The target was a bacterial FMN-binding domain-containing protein, possibly a single domain of it: MLAKVYVTKEEALKFAFQEVDTIDKKVVFLSGEEQKRVELLAKAKLDTRIFTFYIGKKGENILGYAVFGSHVVRTKPEVYMVVINPDATIKNVHILAFHEPEEYLPPRRWFEQFVGRVLDDALWPKRGIRAVSGATLSVNGITQEIRKALAVFQLMLLKER

The starting design was a 63-residue minibinder: HTPRERRIERRKAGLRIKLRGHQRRRRYIYENLDPNSKENRGELLYLEFLMDHIEDTLMVLSQ

The site on the target was a largely nonpolar strand surface, including Val27, Phe29, Ile50, Phe68, Val79 and Leu96, with Lys9, Lys25 and several loops nearby. The binder laid its second helix across it, from Arg41 to Val60. All structures and binding effects were predictions from computer-generated interfaces, not measurements. Each mutant carried one or more swaps in the binder and was compared with the parent, the best design up to that point.

The first mutant, T57Q/M59V/V60M, was a poorer predicted binder than the starting design. Binder Thr57, Met59 and Val60 had rested on target Ile50, Val27 and Phe29, respectively. The new side chains may have fitted this nonpolar patch less well, but the mutant could not be placed reliably, so its contacts were unknown.

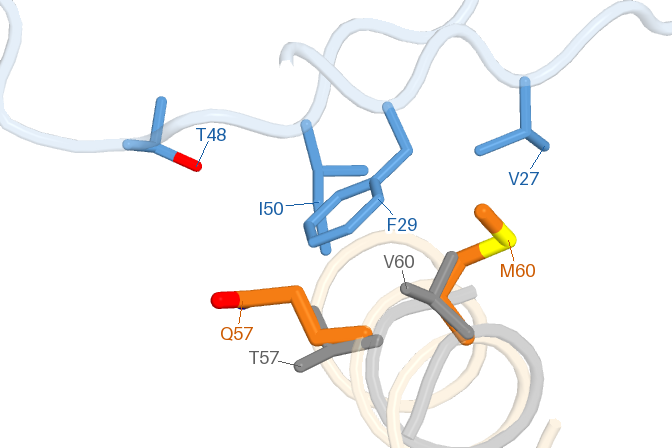
V60M and T57Q near target Val27, Phe29, Thr48 and Ile50, with old side chains in gray, new ones in orange and target residues in blue. Here and below, any dashes link polar atoms that lie close in one sampled model; the text goes by what most predictions agree on, which may be fewer bonds.

With K38I/L44K/D52E, predicted binding was essentially unchanged. Binder Asp52 had formed a salt bridge with target Lys9; the longer Glu52 kept it, added one to Lys25 and hydrogen-bonded to Tyr54. Binder Ile38 only grazed target Val5, and position 44 stayed out of contact. The extra polar contacts brought no net gain, and the parent was retained.

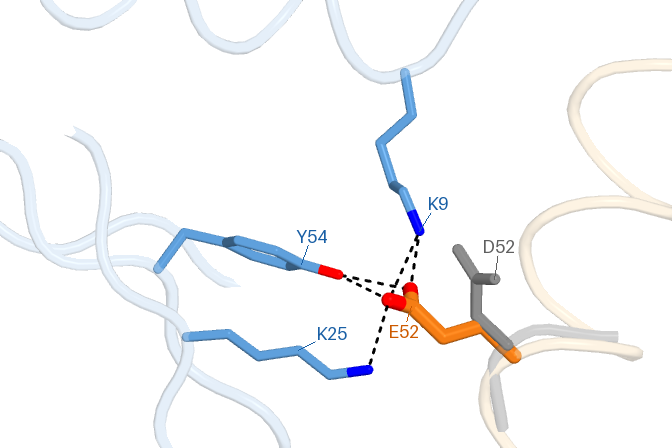
D52E with target Lys9, Lys25 and Tyr54.

R41L/D56S was predicted to weaken binding. Binder Arg41 had lain against target Val5, while Asp56 had paired with Lys25, touched Val27 and hydrogen-bonded to Thr52. No dependable complex emerged, but a neutral serine cannot form that salt bridge, which may have contributed.

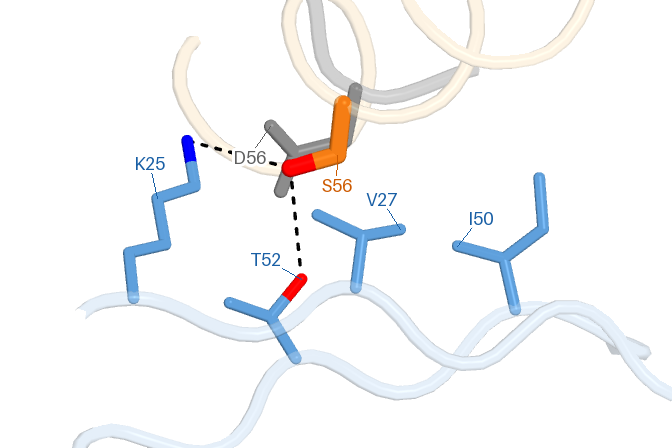
D56S with target Lys25, Val27, Ile50 and Thr52.

The L44M/Y46D pair was predicted to be severely damaging and left the binding geometry uncertain. Binder Leu44 had made no stable contact, whereas Tyr46 had covered target Ser70, Pro77 and Val79. A charge beside this mostly nonpolar surface was the likelier cause, since burying a carboxylate means stripping away its water.

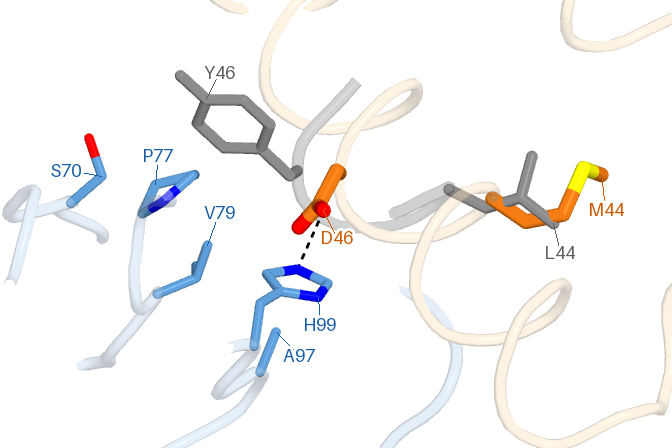
Y46D and L44M near target Ser70, Pro77, Val79, Ala97 and His99.

Predicted binding was reduced in D56E/M59L/V60M, which also lacked a trustworthy model of the complex. These swaps preserved charge and nonpolar character, which pointed to shape. Binder Glu56 may have been too long for the Asp56 contacts with target Lys25 and Thr52, or Leu59 and Met60 may have sat poorly on target Val27 and Phe29.

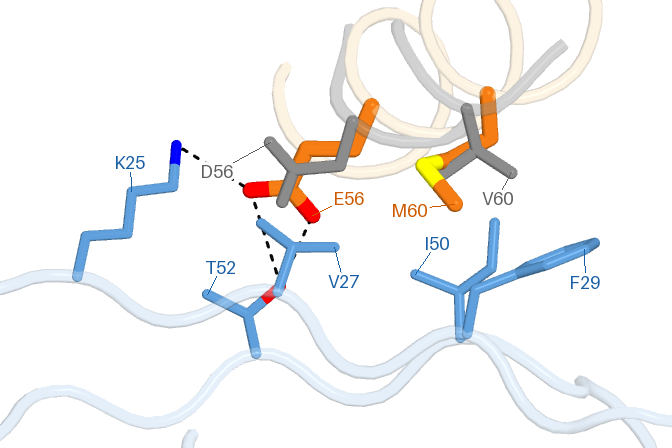
D56E and V60M with target Lys25, Val27, Phe29, Ile50 and Thr52.

R41V/E48Y was a poorer predicted binder. Binder Glu48 had lain against target Thr8 and Lys9 and hydrogen-bonded to the Lys9 backbone, and Arg41 had reached Val5. A bulky ring at 48 or a short side chain at 41 may have suited this edge badly, but the mutant's position was too uncertain to tell.

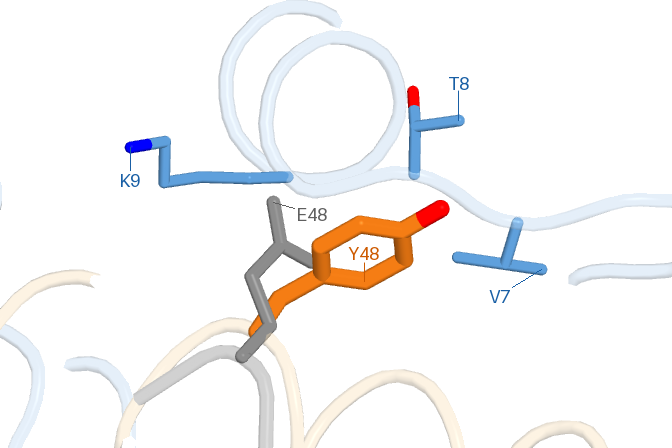
E48Y beside target Val7, Thr8 and Lys9.

For L45D/E48T/D52E, predicted binding was sharply reduced, with no reliable placement. Binder Leu45 had nestled among target Thr8, Val79 and Leu96, a poor setting for a charge. Because D52E had appeared earlier in a tolerated mutant, suspicion fell on Asp45, although Thr48 could not be excluded.

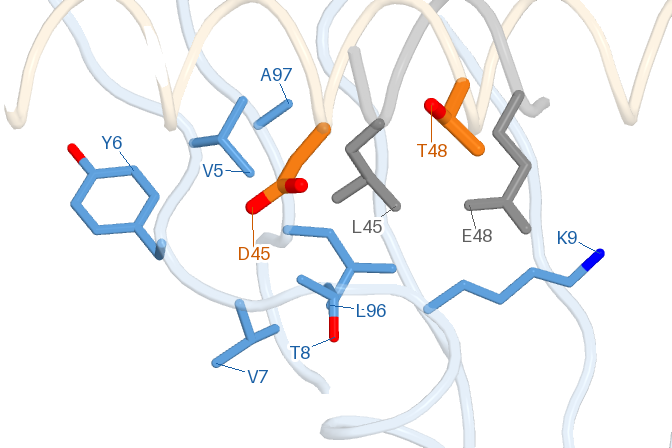
L45D and E48T near target Val5 to Lys9, Leu96 and Ala97.

R41E/V60K was predicted to weaken binding greatly. One swap reversed the binder's charge beside target Val5, and the other replaced the valine on target Phe29 with a charged lysine. Either could have disturbed a nonpolar contact, and no credible complex was available to distinguish them.

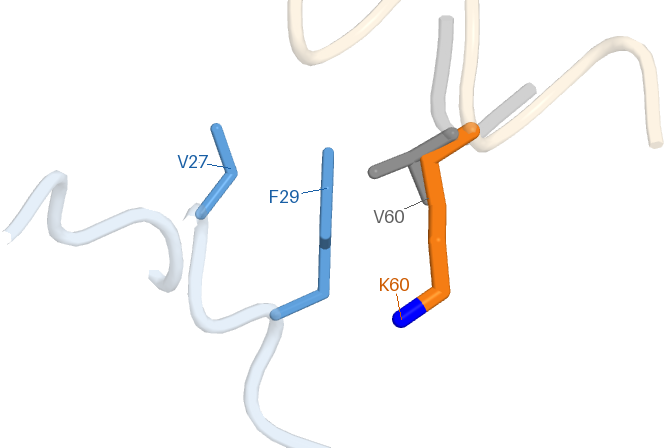
V60K with target Val27 and Phe29.

E43L/E48Q was predicted to be advantageous and became the parent. Binder position 43, previously out of contact, gained a backbone hydrogen bond to target His99, and binder Leu45 now touched target Lys9. Binder Gln48, however, lost the steady contacts that Glu48 had made with target Thr8 and Lys9. Removing two negative charges may have let the helix settle differently, but the contacts did not clearly explain the gain.

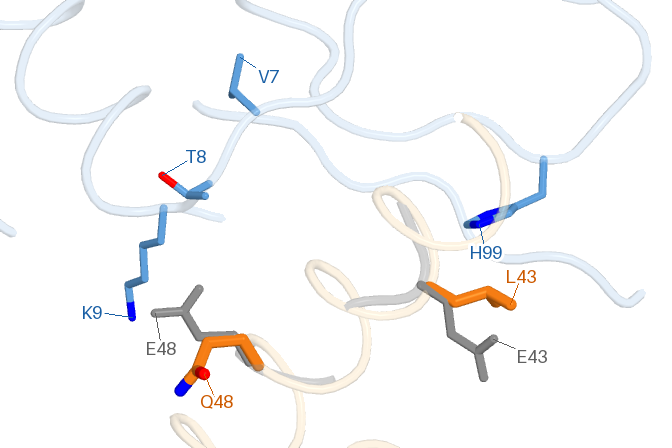
E48Q and E43L with target Val7, Thr8, Lys9 and His99.

The G42Q/L45Y/F49M mutant was a much poorer predicted binder and could not be positioned with confidence. Binder Gly42 had sat close to target Tyr6, Ala97 and His99, Leu45 against Lys9, Val79 and Leu96, and Phe49 over Phe68, Gly69 and Ser70. Larger side chains at 42 and 45 plausibly crowded the helix off the surface.

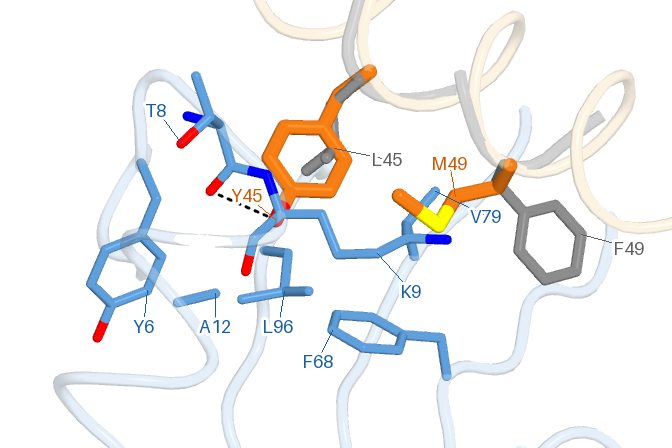
L45Y and F49M with target residues including Lys9, Phe68, Val79 and Leu96.

K38Y/L43I/D56S was predicted to be damaging. Binder Ser56 still touched target Val27 but lacked the aspartate's bonds to Lys25 and Thr52. Binder Tyr38 only brushed target Lys4, where Lys38 had contacted Tyr6 and paired with Glu102, and position 43 lost its bond to His99. The loss of these polar links probably accounted for the decline.

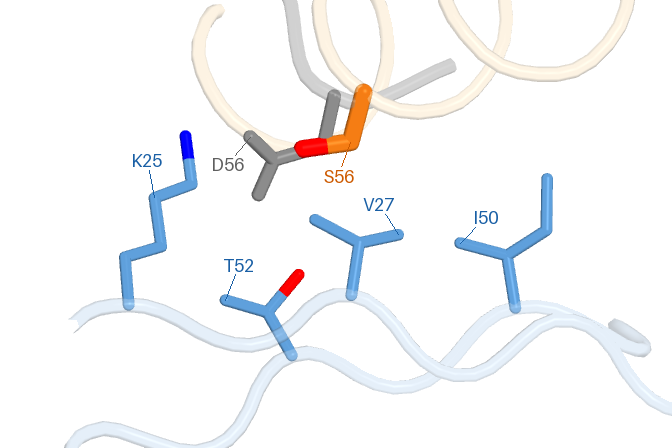
D56S with target Lys25, Val27, Ile50 and Thr52.

The single swap F49V improved predicted binding and was carried forward. Binder Phe49 had spanned target Phe68, Gly69 and Ser70, whereas Val49 touched Lys9 and Phe68. The backbone bond from binder Leu43 to target His99 disappeared. The gain came from a smaller side chain, suggesting that a compact nonpolar group let the helix seat more comfortably.

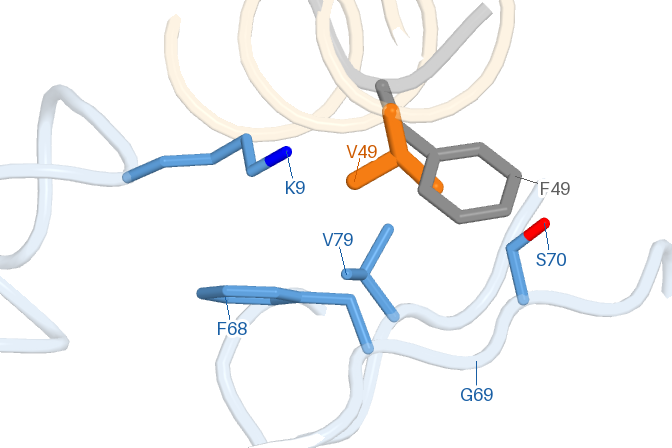
F49V with target Lys9, Phe68, Gly69, Ser70 and Val79.

P3A/K12M was predicted to be tolerated, without benefit, and was not kept. Both positions lay in the binder's first helix and had no stable contact with the target before or after.

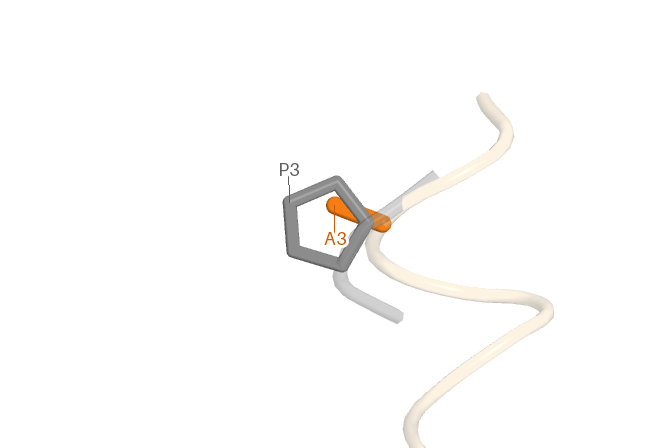
P3A, with no target residue close enough to be drawn.

G14A also left predicted binding about the same. Alanine generally favors helices more than glycine does, but this first-helix position stayed clear of the target. Binder Leu43 regained its backbone bond to target His99 with no evident advantage, and the parent stood.

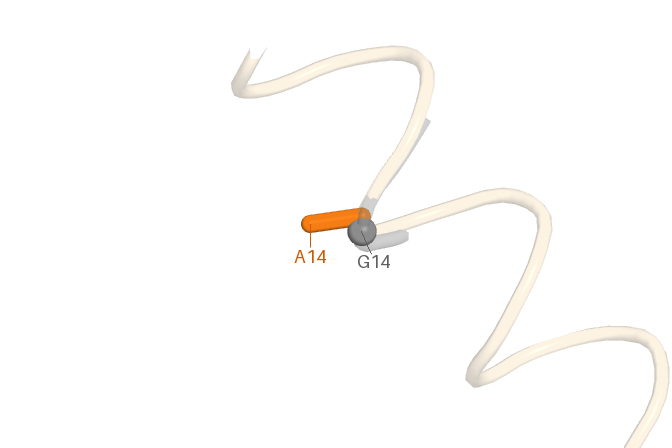
G14A, with no target residue close enough to be drawn.

Predicted binding was reduced by K38P/Q48G/D56V. Binder Val56 kept the contact with target Val27 but could not bond to Lys25 or Thr52. The faint contacts at binder positions 38 and 48 vanished, as did those of Val49 with target Lys9 and Met59 with target Val27, although the His99 bond returned. Proline and glycine may also have destabilized the helix.

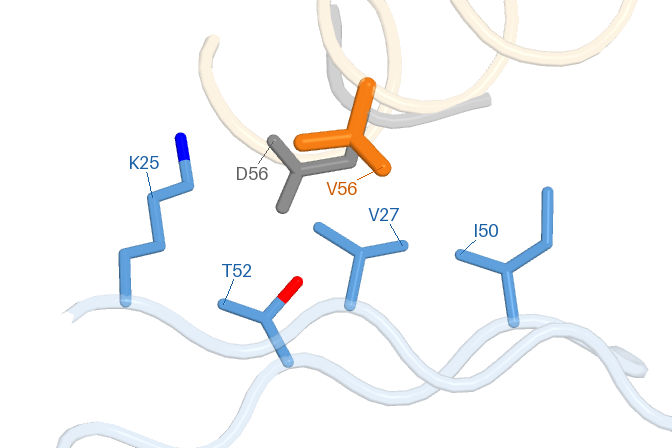
D56V with target Lys25, Val27, Ile50 and Thr52.

L43D/Y46T/L50W was a better predicted binder and became the parent. Binder Leu50 had only skimmed target Ser70, whereas Trp50 hydrogen-bonded to it and rested on Pro77, which binder Tyr46 and Leu43 had covered before. The smaller binder Thr46 kept the contact with target Val79 and, like Asp43, hydrogen-bonded to His99. Binder Val49 gained target Gly69 and Val79, while Leu45 lost Val79. Moving the aromatic bulk one turn along the helix appeared to suit this surface, though no swap could be credited alone.

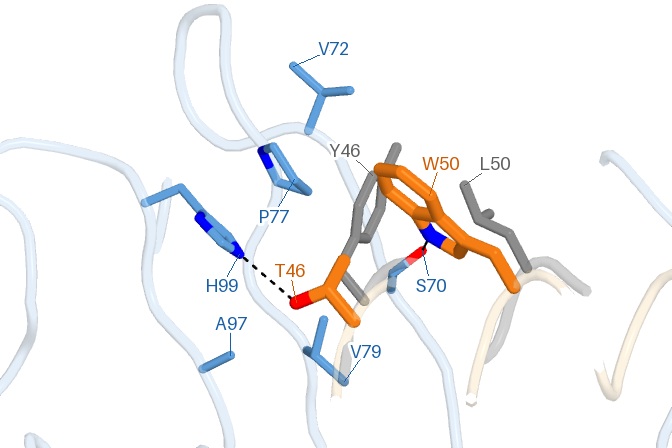
Y46T and L50W with target Ser70, Val72, Pro77, Val79, Ala97 and His99.

L45E/T46Q/H53N was predicted to be highly damaging and yielded no dependable complex. Binder Leu45 had contacted target Thr8, Lys9 and Leu96, Thr46 had met Val79 and His99, and His53 had lain on Thr48 and Ile50. A charge at 45 was again a plausible cause, but the longer Gln46 and the loss of the His53 ring may also have mattered.

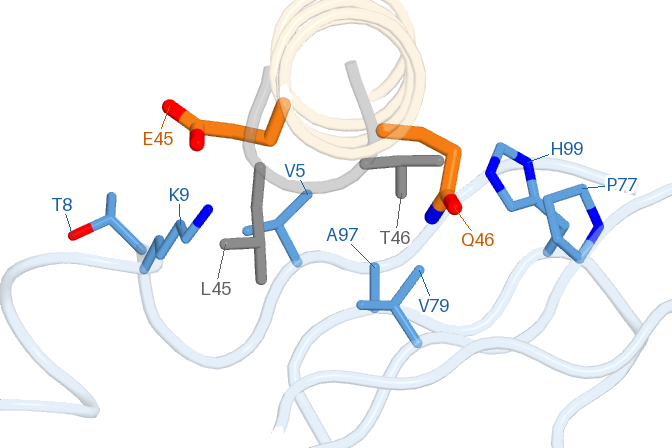
T46Q and L45E near target residues including Thr8, Lys9, Val79 and His99.

K38I alone made little difference to predicted binding and was not adopted. Binder Lys38 had only grazed target Val5 and Tyr6, and Ile38 made no lasting contact. The hydrogen bond from binder Asp43 to target His99 was lost at no apparent cost.

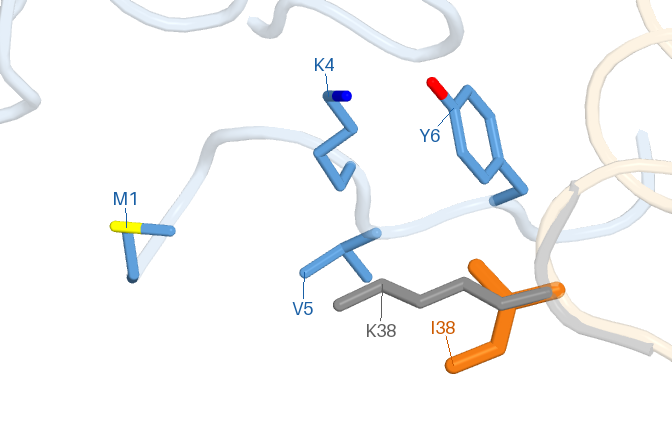
K38I near target Met1, Lys4, Val5 and Tyr6.

G21A/D43E was predicted to be tolerated but did not displace the parent. Binder position 21 remained away from the target, and Glu43 made only slight contact with target His99 in place of the Asp43 hydrogen bond, again suggesting that this bond was dispensable.

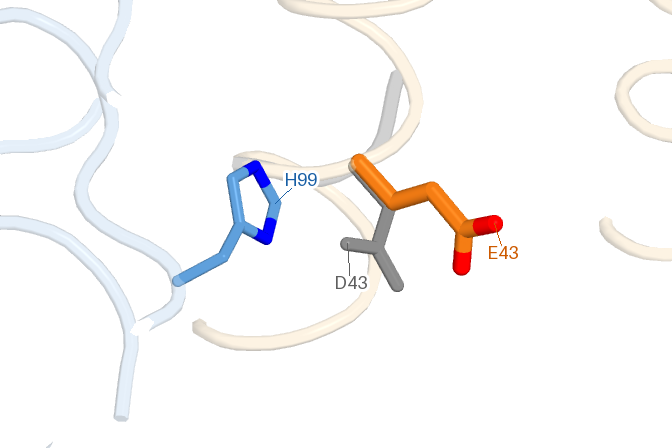
D43E with target His99.

The best design overall carried E43D, Y46T, E48Q, F49V and L50W. It was a far better predicted binder than the starting design, and its interface was modelled with confidence: HTPRERRIERRKAGLRIKLRGHQRRRRYIYENLDPNSKENRGDLLTLQVWMDHIEDTLMVLSQ

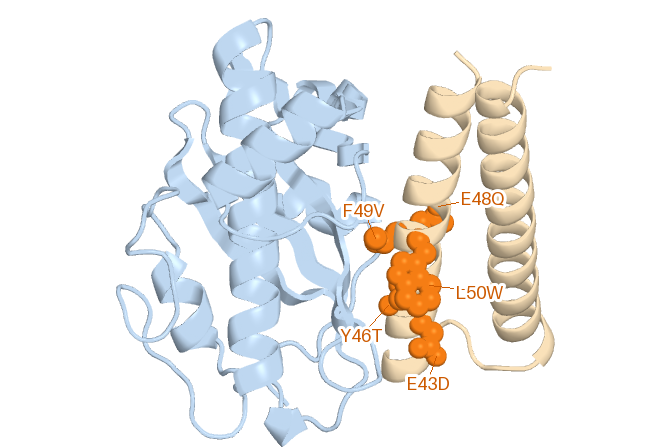
The whole final complex, with the target in pale blue, the binder in pale orange and the side chains that differ from the start as orange spheres.

The predictions favored a helix with closely fitted, mostly nonpolar side chains at its center. These were binder Leu45 against target Thr8, Lys9 and Leu96, and a compact Val49 on target Phe68, Gly69 and Val79. A small, uncharged Thr46 by target Val79 and His99 was favored together with Trp50 over target Ser70 and Pro77. Binder His53, Thr57 and Val60 covered the target's Ile50 and Phe29 patch. At the margins, binder Arg41 bonded to the target Tyr6 backbone, an acid at 52 paired with target Lys9, and Asp56 engaged target Lys25 and Thr52. Binder positions 38 and 43, and those sampled in the first helix, appeared permissive.

The predictions argued against charge at binder positions 45, 46 and 60, added bulk at 42 and 45, and replacement of Arg41, Asp56 or Val60. Those warnings came from combined swaps, so they were less certain than the preference for valine over phenylalanine at 49.